# Nanobody mutations against a DUF1540 domain

The target was a DUF1540 domain-containing protein from Eubacteriales.

Target sequence: MANTNLKCSAHNCGYNNSGDCYAGGINVDGKNATTTSSTVCSSFIDKANGEFTNTSSSENCVCTENIKCEAYNCKYNENESCNADQVKINANNASCETFCSK

Starting nanobody, numbered sequentially: QVQLQESGGGLVQAGESLRLSCAASGGTSSLHTMGWFRQAPGKEREFVASIILKPGLTYAMDFVKGRFTISRDNSKNTLYLQMNSLKPEDTAVYYCAAGTRFRAPYRPENMDYWGQGTQVTVSS

Modelled complex:
Amino acid sequence: MANTNLKCSAHNCGYNNSGDCYAGGINVDGKNATTTSSTVCSSFIDKANGEFTNTSSSENCVCTENIKCEAYNCKYNENESCNADQVKINANNASCETFCSK
Amino acid sequence: QVQLQESGGGLVQAGESLRLSCAASGGTSSLHTMGWFRQAPGKEREFVASIILKPGLTYAMDFVKGRFTISRDNSKNTLYLQMNSLKPEDTAVYYCAAGTRFRAPYRPENMDYWGQGTQVTVSS
Repeated sequence: MANTNLKCSAHNCGYNNSGDCYAGGINVDGKNATTTSSTVCSSFIDKANGEFTNTSSSENCVCTENIKCEAYNCKYNENESCNADQVKINANNASCETFCSK
Repeated sequence: QVQLQESGGGLVQAGESLRLSCAASGGTSSLHTMGWFRQAPGKEREFVASIILKPGLTYAMDFVKGRFTISRDNSKNTLYLQMNSLKPEDTAVYYCAAGTRFRAPYRPENMDYWGQGTQVTVSS
């Protein structure tokens, strides 16, 4: 069963296609974050910096199990994995809107 | 601990080609990114190209588009950089780097392992 549980509003990211993320996994930084604004998707690739030179045969949107999260203060963080049902990355700074402080 | 060893550098004339190799050993199953950086004298280390191992995408800077091709031999854990149409401004020490996280490949601070570097010199 393939369900999309990651949405991303950062449309300037090279992995973004209509709000879906086509990276094979993402990393969320924010070791000391206490709010969403101190988190960031560090997998973000700005379309303006360069370009992908091939197309991926990887077929998949990112699921929560492919999210590596260093925001240890988030209640959904379980051993650097995310156990939230859905994750949303915002457009402003590619921050995790799902972040919830413990 | 992952170890990276570059080879294939040297002195070439402008317009010629070189192929750089980077042999990776150790716990390479933990890697998510491998790539090439370069550092010219008096300049900061500069991103060239990378492979994002999941989902197998290759990513390169505009300044090398069409001239450099990054590839990987999965069976040998070896990363390659084919450099064609070399110019004197390509003269630099070329470094292989690898990272264990899904982080943007163009930032040196996102890389966990580095090789020793191989000198590429392009004469006019």

All structures and binding effects here were computed rather than measured.

## Step 1: Position 106

Carrying tyrosine 106 to tryptophan, the binder was predicted to bind more weakly than the starting design. This CDR3 tyrosine had rested against target Ile45 and hydrogen-bonded to the target's Phe44 backbone. The variant could not be placed reliably, so perhaps the larger ring did not fit.

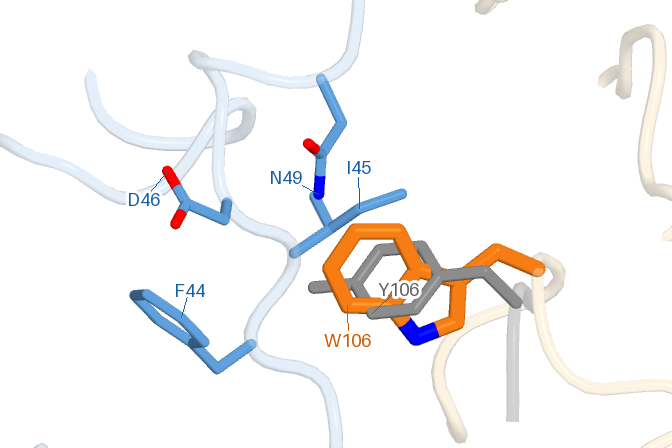
Tyrosine 106 to tryptophan near target Phe44 and Ile45, with the old side chain gray, the new one orange and target residues blue. These views use one predicted model apiece and draw its polar contacts as dashes; only those that persist from model to model count as bonds in the text.

## Step 2: Position 102

Phenylalanine 102 to tyrosine was a predicted improvement and was kept. This CDR3 residue still lay against target Gly25 and Ile26, its backbone hydrogen-bonded to target Ser43, but now also touched target Lys68. The added hydroxyl probably suited that polar neighbor.

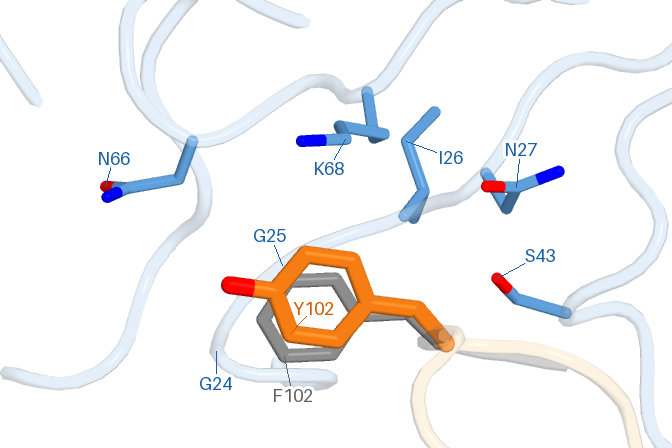
Phenylalanine 102 to tyrosine beside target Gly25, Ile26 and Lys68.

## Step 3: Positions 55, 57, 103 and 104

Together, proline 55 to alanine, leucine 57 to isoleucine, arginine 103 to histidine and alanine 104 to lysine greatly improved predicted engagement. All were carried forward.

In CDR2, Ala55 shifted a backbone hydrogen bond from target Ser56 to Thr55, while Ile57 preserved hydrophobic packing with target Tyr15 and Phe52. In CDR3, His103 hydrogen-bonded to target Asn27, giving up the arginine's salt bridges to target Asp29 and Glu70. Lys104 bonded to the target backbone at Ser42 and Phe44, where alanine had paired only with Ser42. Binder His32 and Ile52 also gained contacts, so the fit may have improved broadly, though no single mutation could be credited.

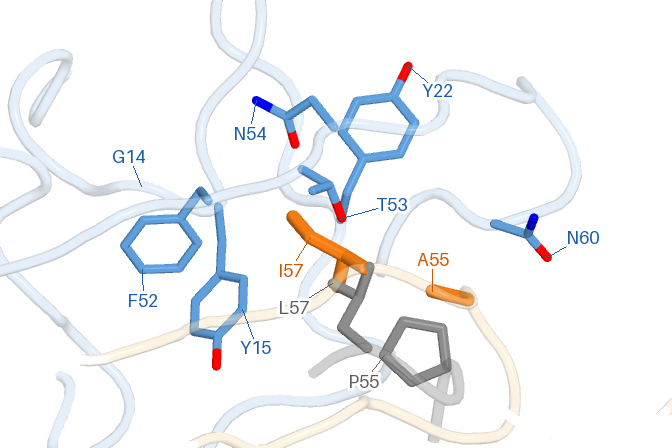
Leucine 57 to isoleucine and proline 55 to alanine near target Tyr15, Phe52 and Asn54.

## Step 4: Position 102

With tyrosine 102 to histidine, the modelled interaction was weaker than in the best design so far. The shorter, more polar ring still covered target Gly25, Ile26 and Asn27 but missed Lys68, suggesting that reach mattered. Binder Lys65 also lost its salt bridge to target Glu51.

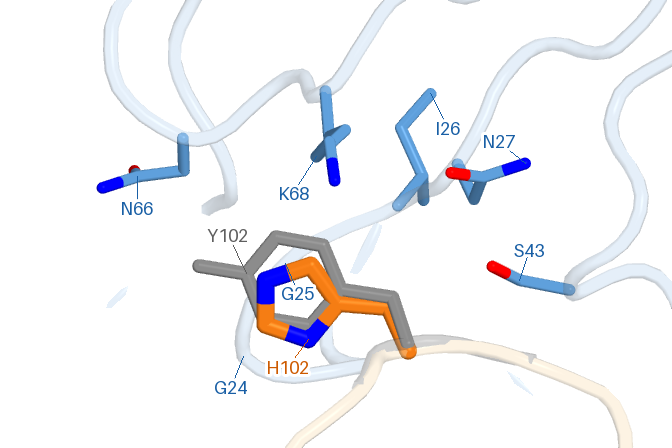
Tyrosine 102 to histidine beside target Ile26, Asn27 and Lys68.

## Step 5: Position 105

Proline 105 to tryptophan was a large predicted setback. The CDR3 proline had nestled against target Ile45, and its replacement left no dependable model of the complex. Added bulk or lost loop rigidity could have been responsible.

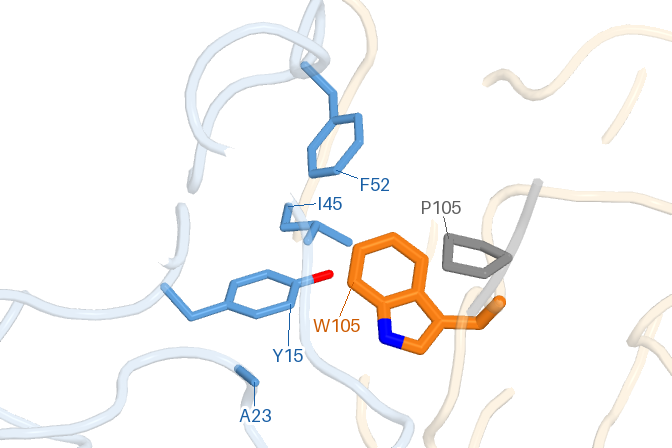
Proline 105 to tryptophan near target Ile45 and Phe52.

## Step 6: Position 52

Isoleucine 52 to methionine reduced predicted engagement. Both side chains touched target Tyr15 from CDR2, but binder His32 lost its hold on target Ala23 and Gly24. The longer, flexible methionine may have disturbed the neighboring loop. New salt bridges from binder Arg101 to target Glu70 and Glu80 did not compensate.

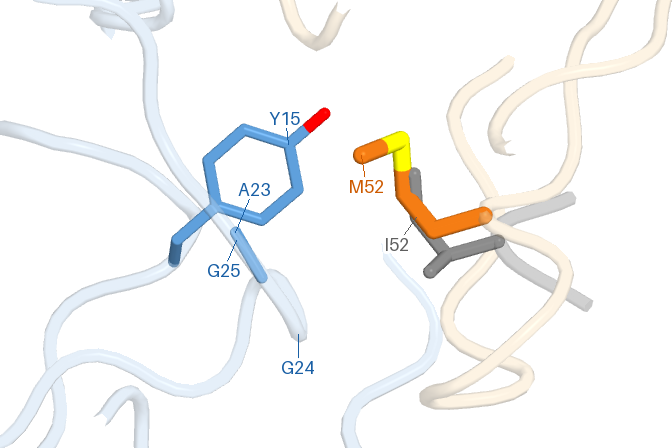
Isoleucine 52 to methionine near target Tyr15 and Ala23.

## Step 7: Positions 55, 57 and 59

Carrying alanine 55 to threonine, isoleucine 57 to lysine and tyrosine 59 to serine, the binder was expected to bind far more weakly, and its placement became uncertain. Ile57 and Tyr59 had together covered target Tyr15, Ile45 and Phe52. A charged chain and a small polar one plausibly served that hydrophobic patch poorly, although the mutations were not separated.

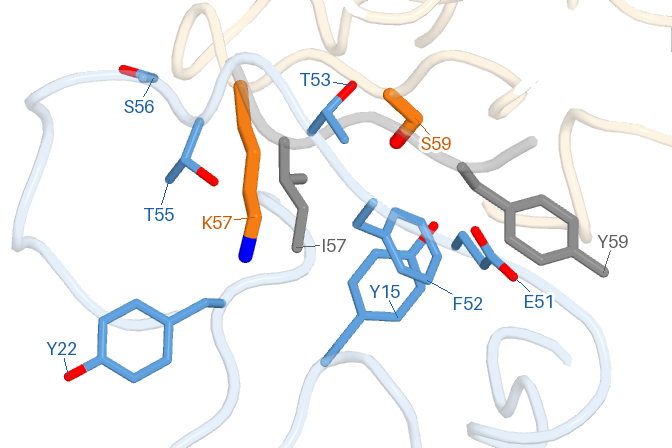
Isoleucine 57 to lysine and tyrosine 59 to serine near target Tyr15 and Phe52.

## Step 8: Positions 56, 59, 102 and 104

The combination of glycine 56 to arginine, tyrosine 59 to glutamate, tyrosine 102 to threonine and lysine 104 to asparagine was a major predicted setback. No credible binding arrangement emerged. It removed two interface rings and the lysine that bonded to the target backbone, while possibly putting negative charge near target Glu51. Any of these could have contributed.

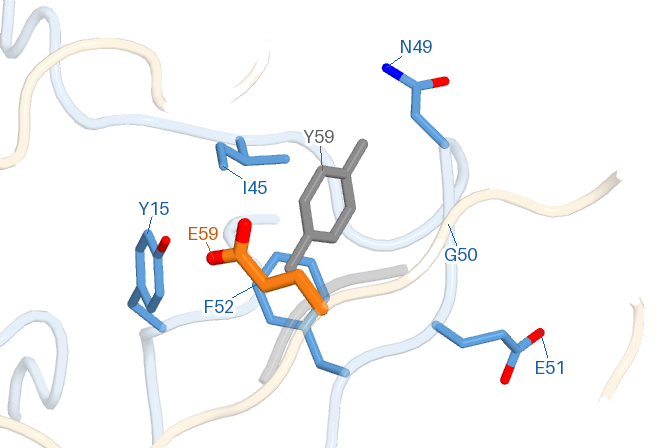
Tyrosine 59 to glutamate, overlaid on the earlier pose near target Ile45, Glu51 and Phe52.

## Step 9: Position 102

Tyrosine 102 to leucine sharply reduced computed engagement. Leucine retained target Gly25 and the backbone bond to target Ser43, but lost target Ile26, Asn27 and Lys68. Binder His32 and Ile57 shed contacts too. Hydrophobicity alone apparently could not replace a broad, flat ring.

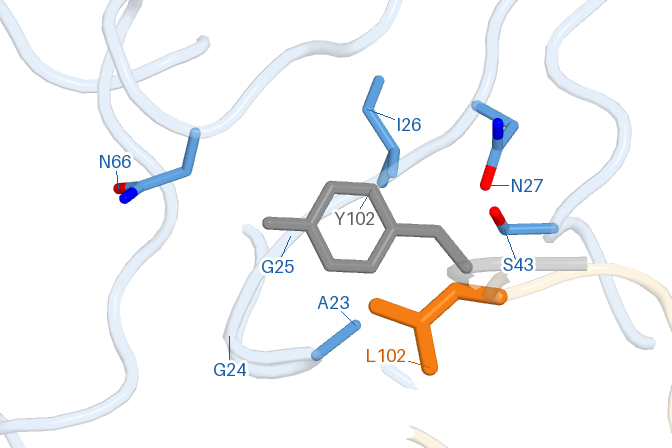
Tyrosine 102 to leucine beside target Gly25, Ile26 and Asn27.

## Step 10: Position 32

With histidine 32 to asparagine, the predicted interaction was stronger, making this the best design so far. The smaller CDR1 side chain kept the hydrogen bond to the target's Ala23 backbone but left target Gly24. Binder Lys54 and Ala55 gained contact with target Asn60 and Tyr22, respectively, while the salt bridge to target Glu51 disappeared. CDR2 may have settled better, but these contacts did not clearly explain the gain.

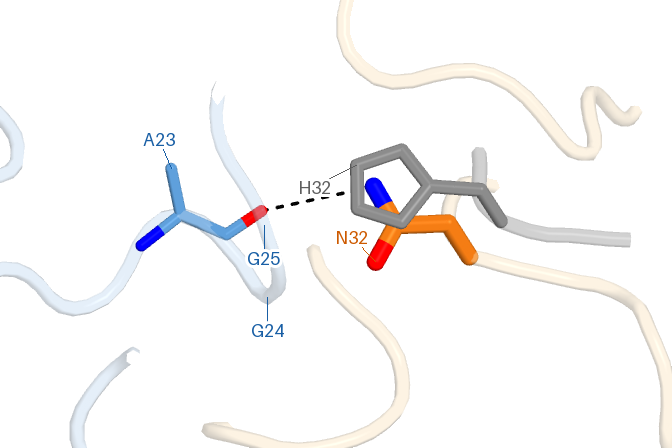
Histidine 32 to asparagine beside target Ala23 and Gly24.

## Step 11: Positions 54, 58, 105 and 106

As a set, lysine 54 to arginine, threonine 58 to serine, proline 105 to phenylalanine and tyrosine 106 to phenylalanine were a large predicted setback. Binder Thr58 had hydrogen-bonded to target Thr53, and both CDR3 residues had touched target Ile45. The new complex was too uncertain to interpret, though a bulky ring at 105 echoed step 5.

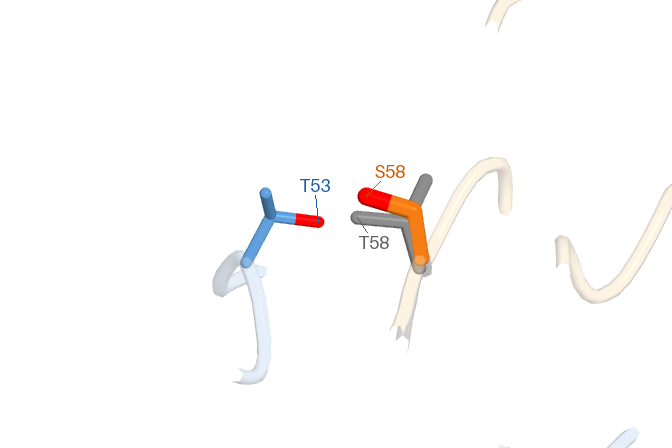
Threonine 58 to serine, overlaid on the earlier pose beside target Thr53.

## Step 12: Positions 52, 58 and 101

Isoleucine 52 to valine, threonine 58 to alanine and arginine 101 to threonine together lowered predicted engagement. Val52 still touched target Tyr15 and Ala23, and position 101 had no persistent contact before or after. Ala58 kept the backbone pairing with target Thr53 but lost the other hydrogen bonds to it, one possible cause.

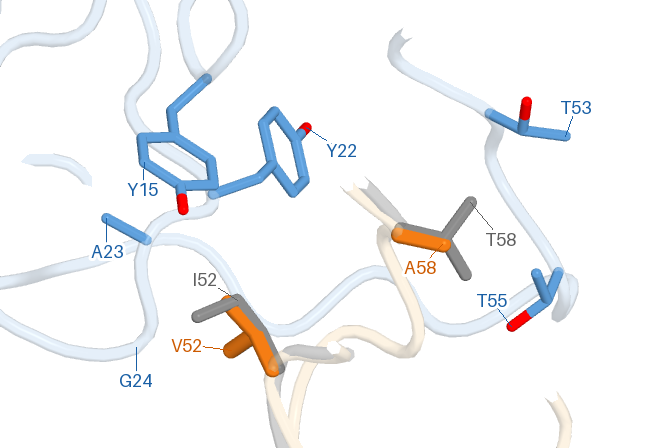
Isoleucine 52 to valine and threonine 58 to alanine near target Tyr15, Ala23 and Thr53.

## Step 13: Position 102

Carrying tyrosine 102 to tryptophan, the binder was modelled as binding more weakly than the best design so far. The larger ring kept tyrosine's contacts and added target Gly24, Asn66 and Ile67. Touching more surface therefore did not account for the result; the missing hydroxyl or a strained fit might have.

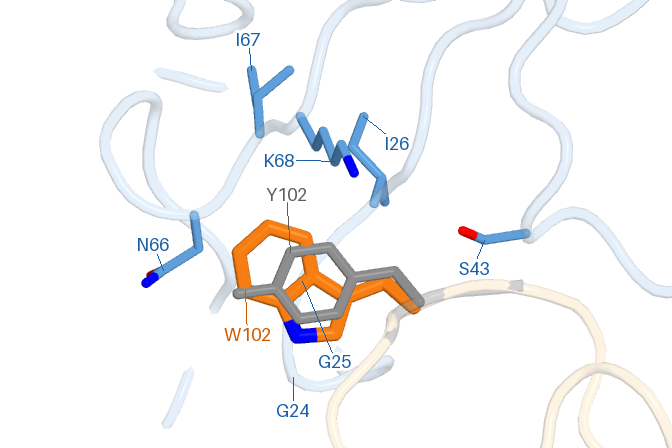
Tyrosine 102 to tryptophan among target Gly24, Ile26, Asn66 and Lys68.

## Step 14: Positions 50, 59, 101 and 102

Combining serine 50 to proline, tyrosine 59 to isoleucine, arginine 101 to proline and tyrosine 102 to glutamate was a severe predicted setback, with no trustworthy pose. The rings facing target Phe52 and Ile26 were both gone, and the prolines may have distorted the binder's backbone.

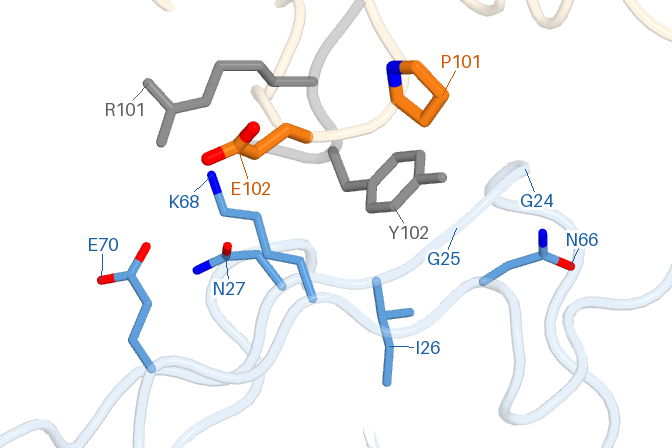
Tyrosine 102 to glutamate and arginine 101 to proline, overlaid on the earlier pose near target Ile26, Lys68 and Glu70.

## Step 15: Positions 54, 55 and 102

Lysine 54 to arginine, alanine 55 to tryptophan and tyrosine 102 to glycine together cut predicted engagement steeply and left the binder's position unresolved. Tryptophan may have crowded target Tyr22, which alanine had touched, while glycine offered no side chain to cover target Gly25 and Ile26.

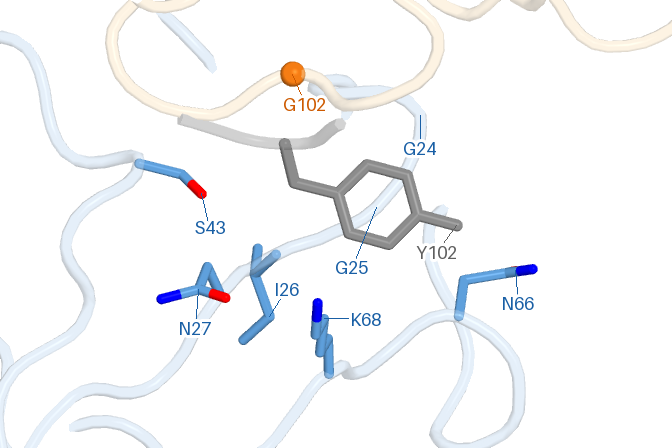
Tyrosine 102 to glycine, overlaid on the earlier pose near target Gly25, Ile26 and Lys68.

## Step 16: Positions 33, 101 and 106

With threonine 33 to alanine, arginine 101 to asparagine and tyrosine 106 to asparagine, the predicted interaction was stronger, and all three were kept. Positions 33 and 101 made no lasting contact either way. Asn106 only grazed target Ile45, and binder Pro105 lost that contact. Meanwhile, binder Tyr102 reached target Asn66, binder His103 hydrogen-bonded to target Ser42 in place of Lys104, and binder Lys65 regained its salt bridge to target Glu51. The benefit seemed indirect and could not be assigned to one mutation.

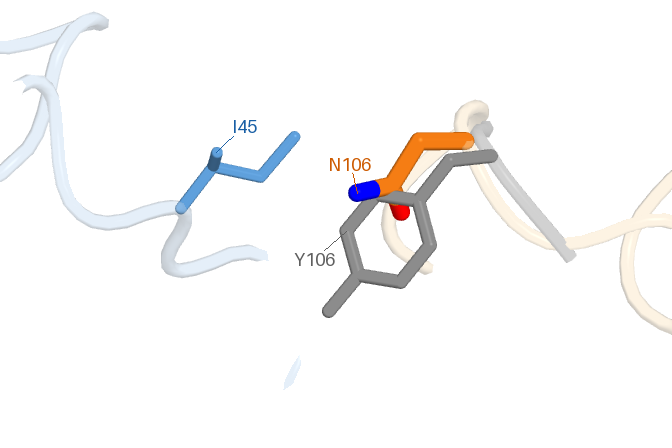
Tyrosine 106 to asparagine beside target Ile45.

## What the predictions favored

Step 16 gave the best design overall, with a confidently modelled interface and far better predicted binding than the start.

Final sequence: QVQLQESGGGLVQAGESLRLSCAASGGTSSLNAMGWFRQAPGKEREFVASIILKAGITYAMDFVKGRFTISRDNSKNTLYLQMNSLKPEDTAVYYCAAGTNYHKPNRPENMDYWGQGTQVTVSS

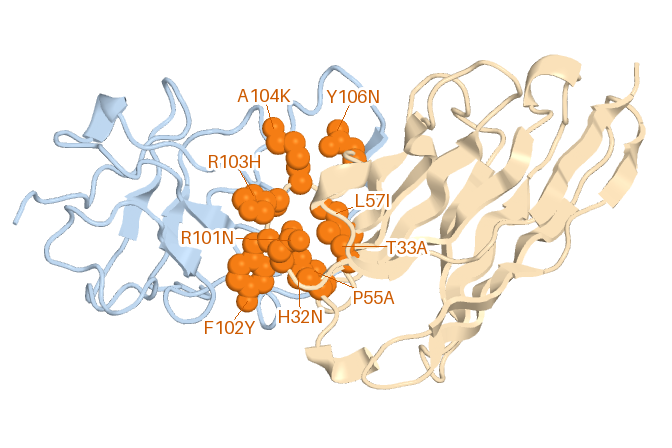
The final complex, with the target pale blue, the binder pale orange and side chains differing from the start as orange spheres.

The clearest predicted preference was tyrosine at binder position 102, spanning target Gly25, Ile26 and Lys68. It outperformed phenylalanine, histidine, tryptophan and especially leucine. Beside it, His103 and Lys104 supplied hydrogen bonds to target Ser42 and Phe44, and in CDR1 asparagine beat histidine at 32, facing target Ala23.

In CDR2, the predictions favored hydrophobic Ile52 and Ile57 against target Tyr15, and aromatic Tyr59 against target Ile45 and Phe52. Binder Thr58 and Ala60 paired backbones with target Thr53 and Glu51. The support for positions 57 to 59, 103 and 104 came only from combined mutations.

The predictions argued against tryptophan at 105 or 106, methionine at 52, and combinations that stripped hydrophobic side chains from 57 and 59. Overall, they favored well-fitted packing and hydrogen bonds to the target's backbone over extra bulk or additional salt bridges.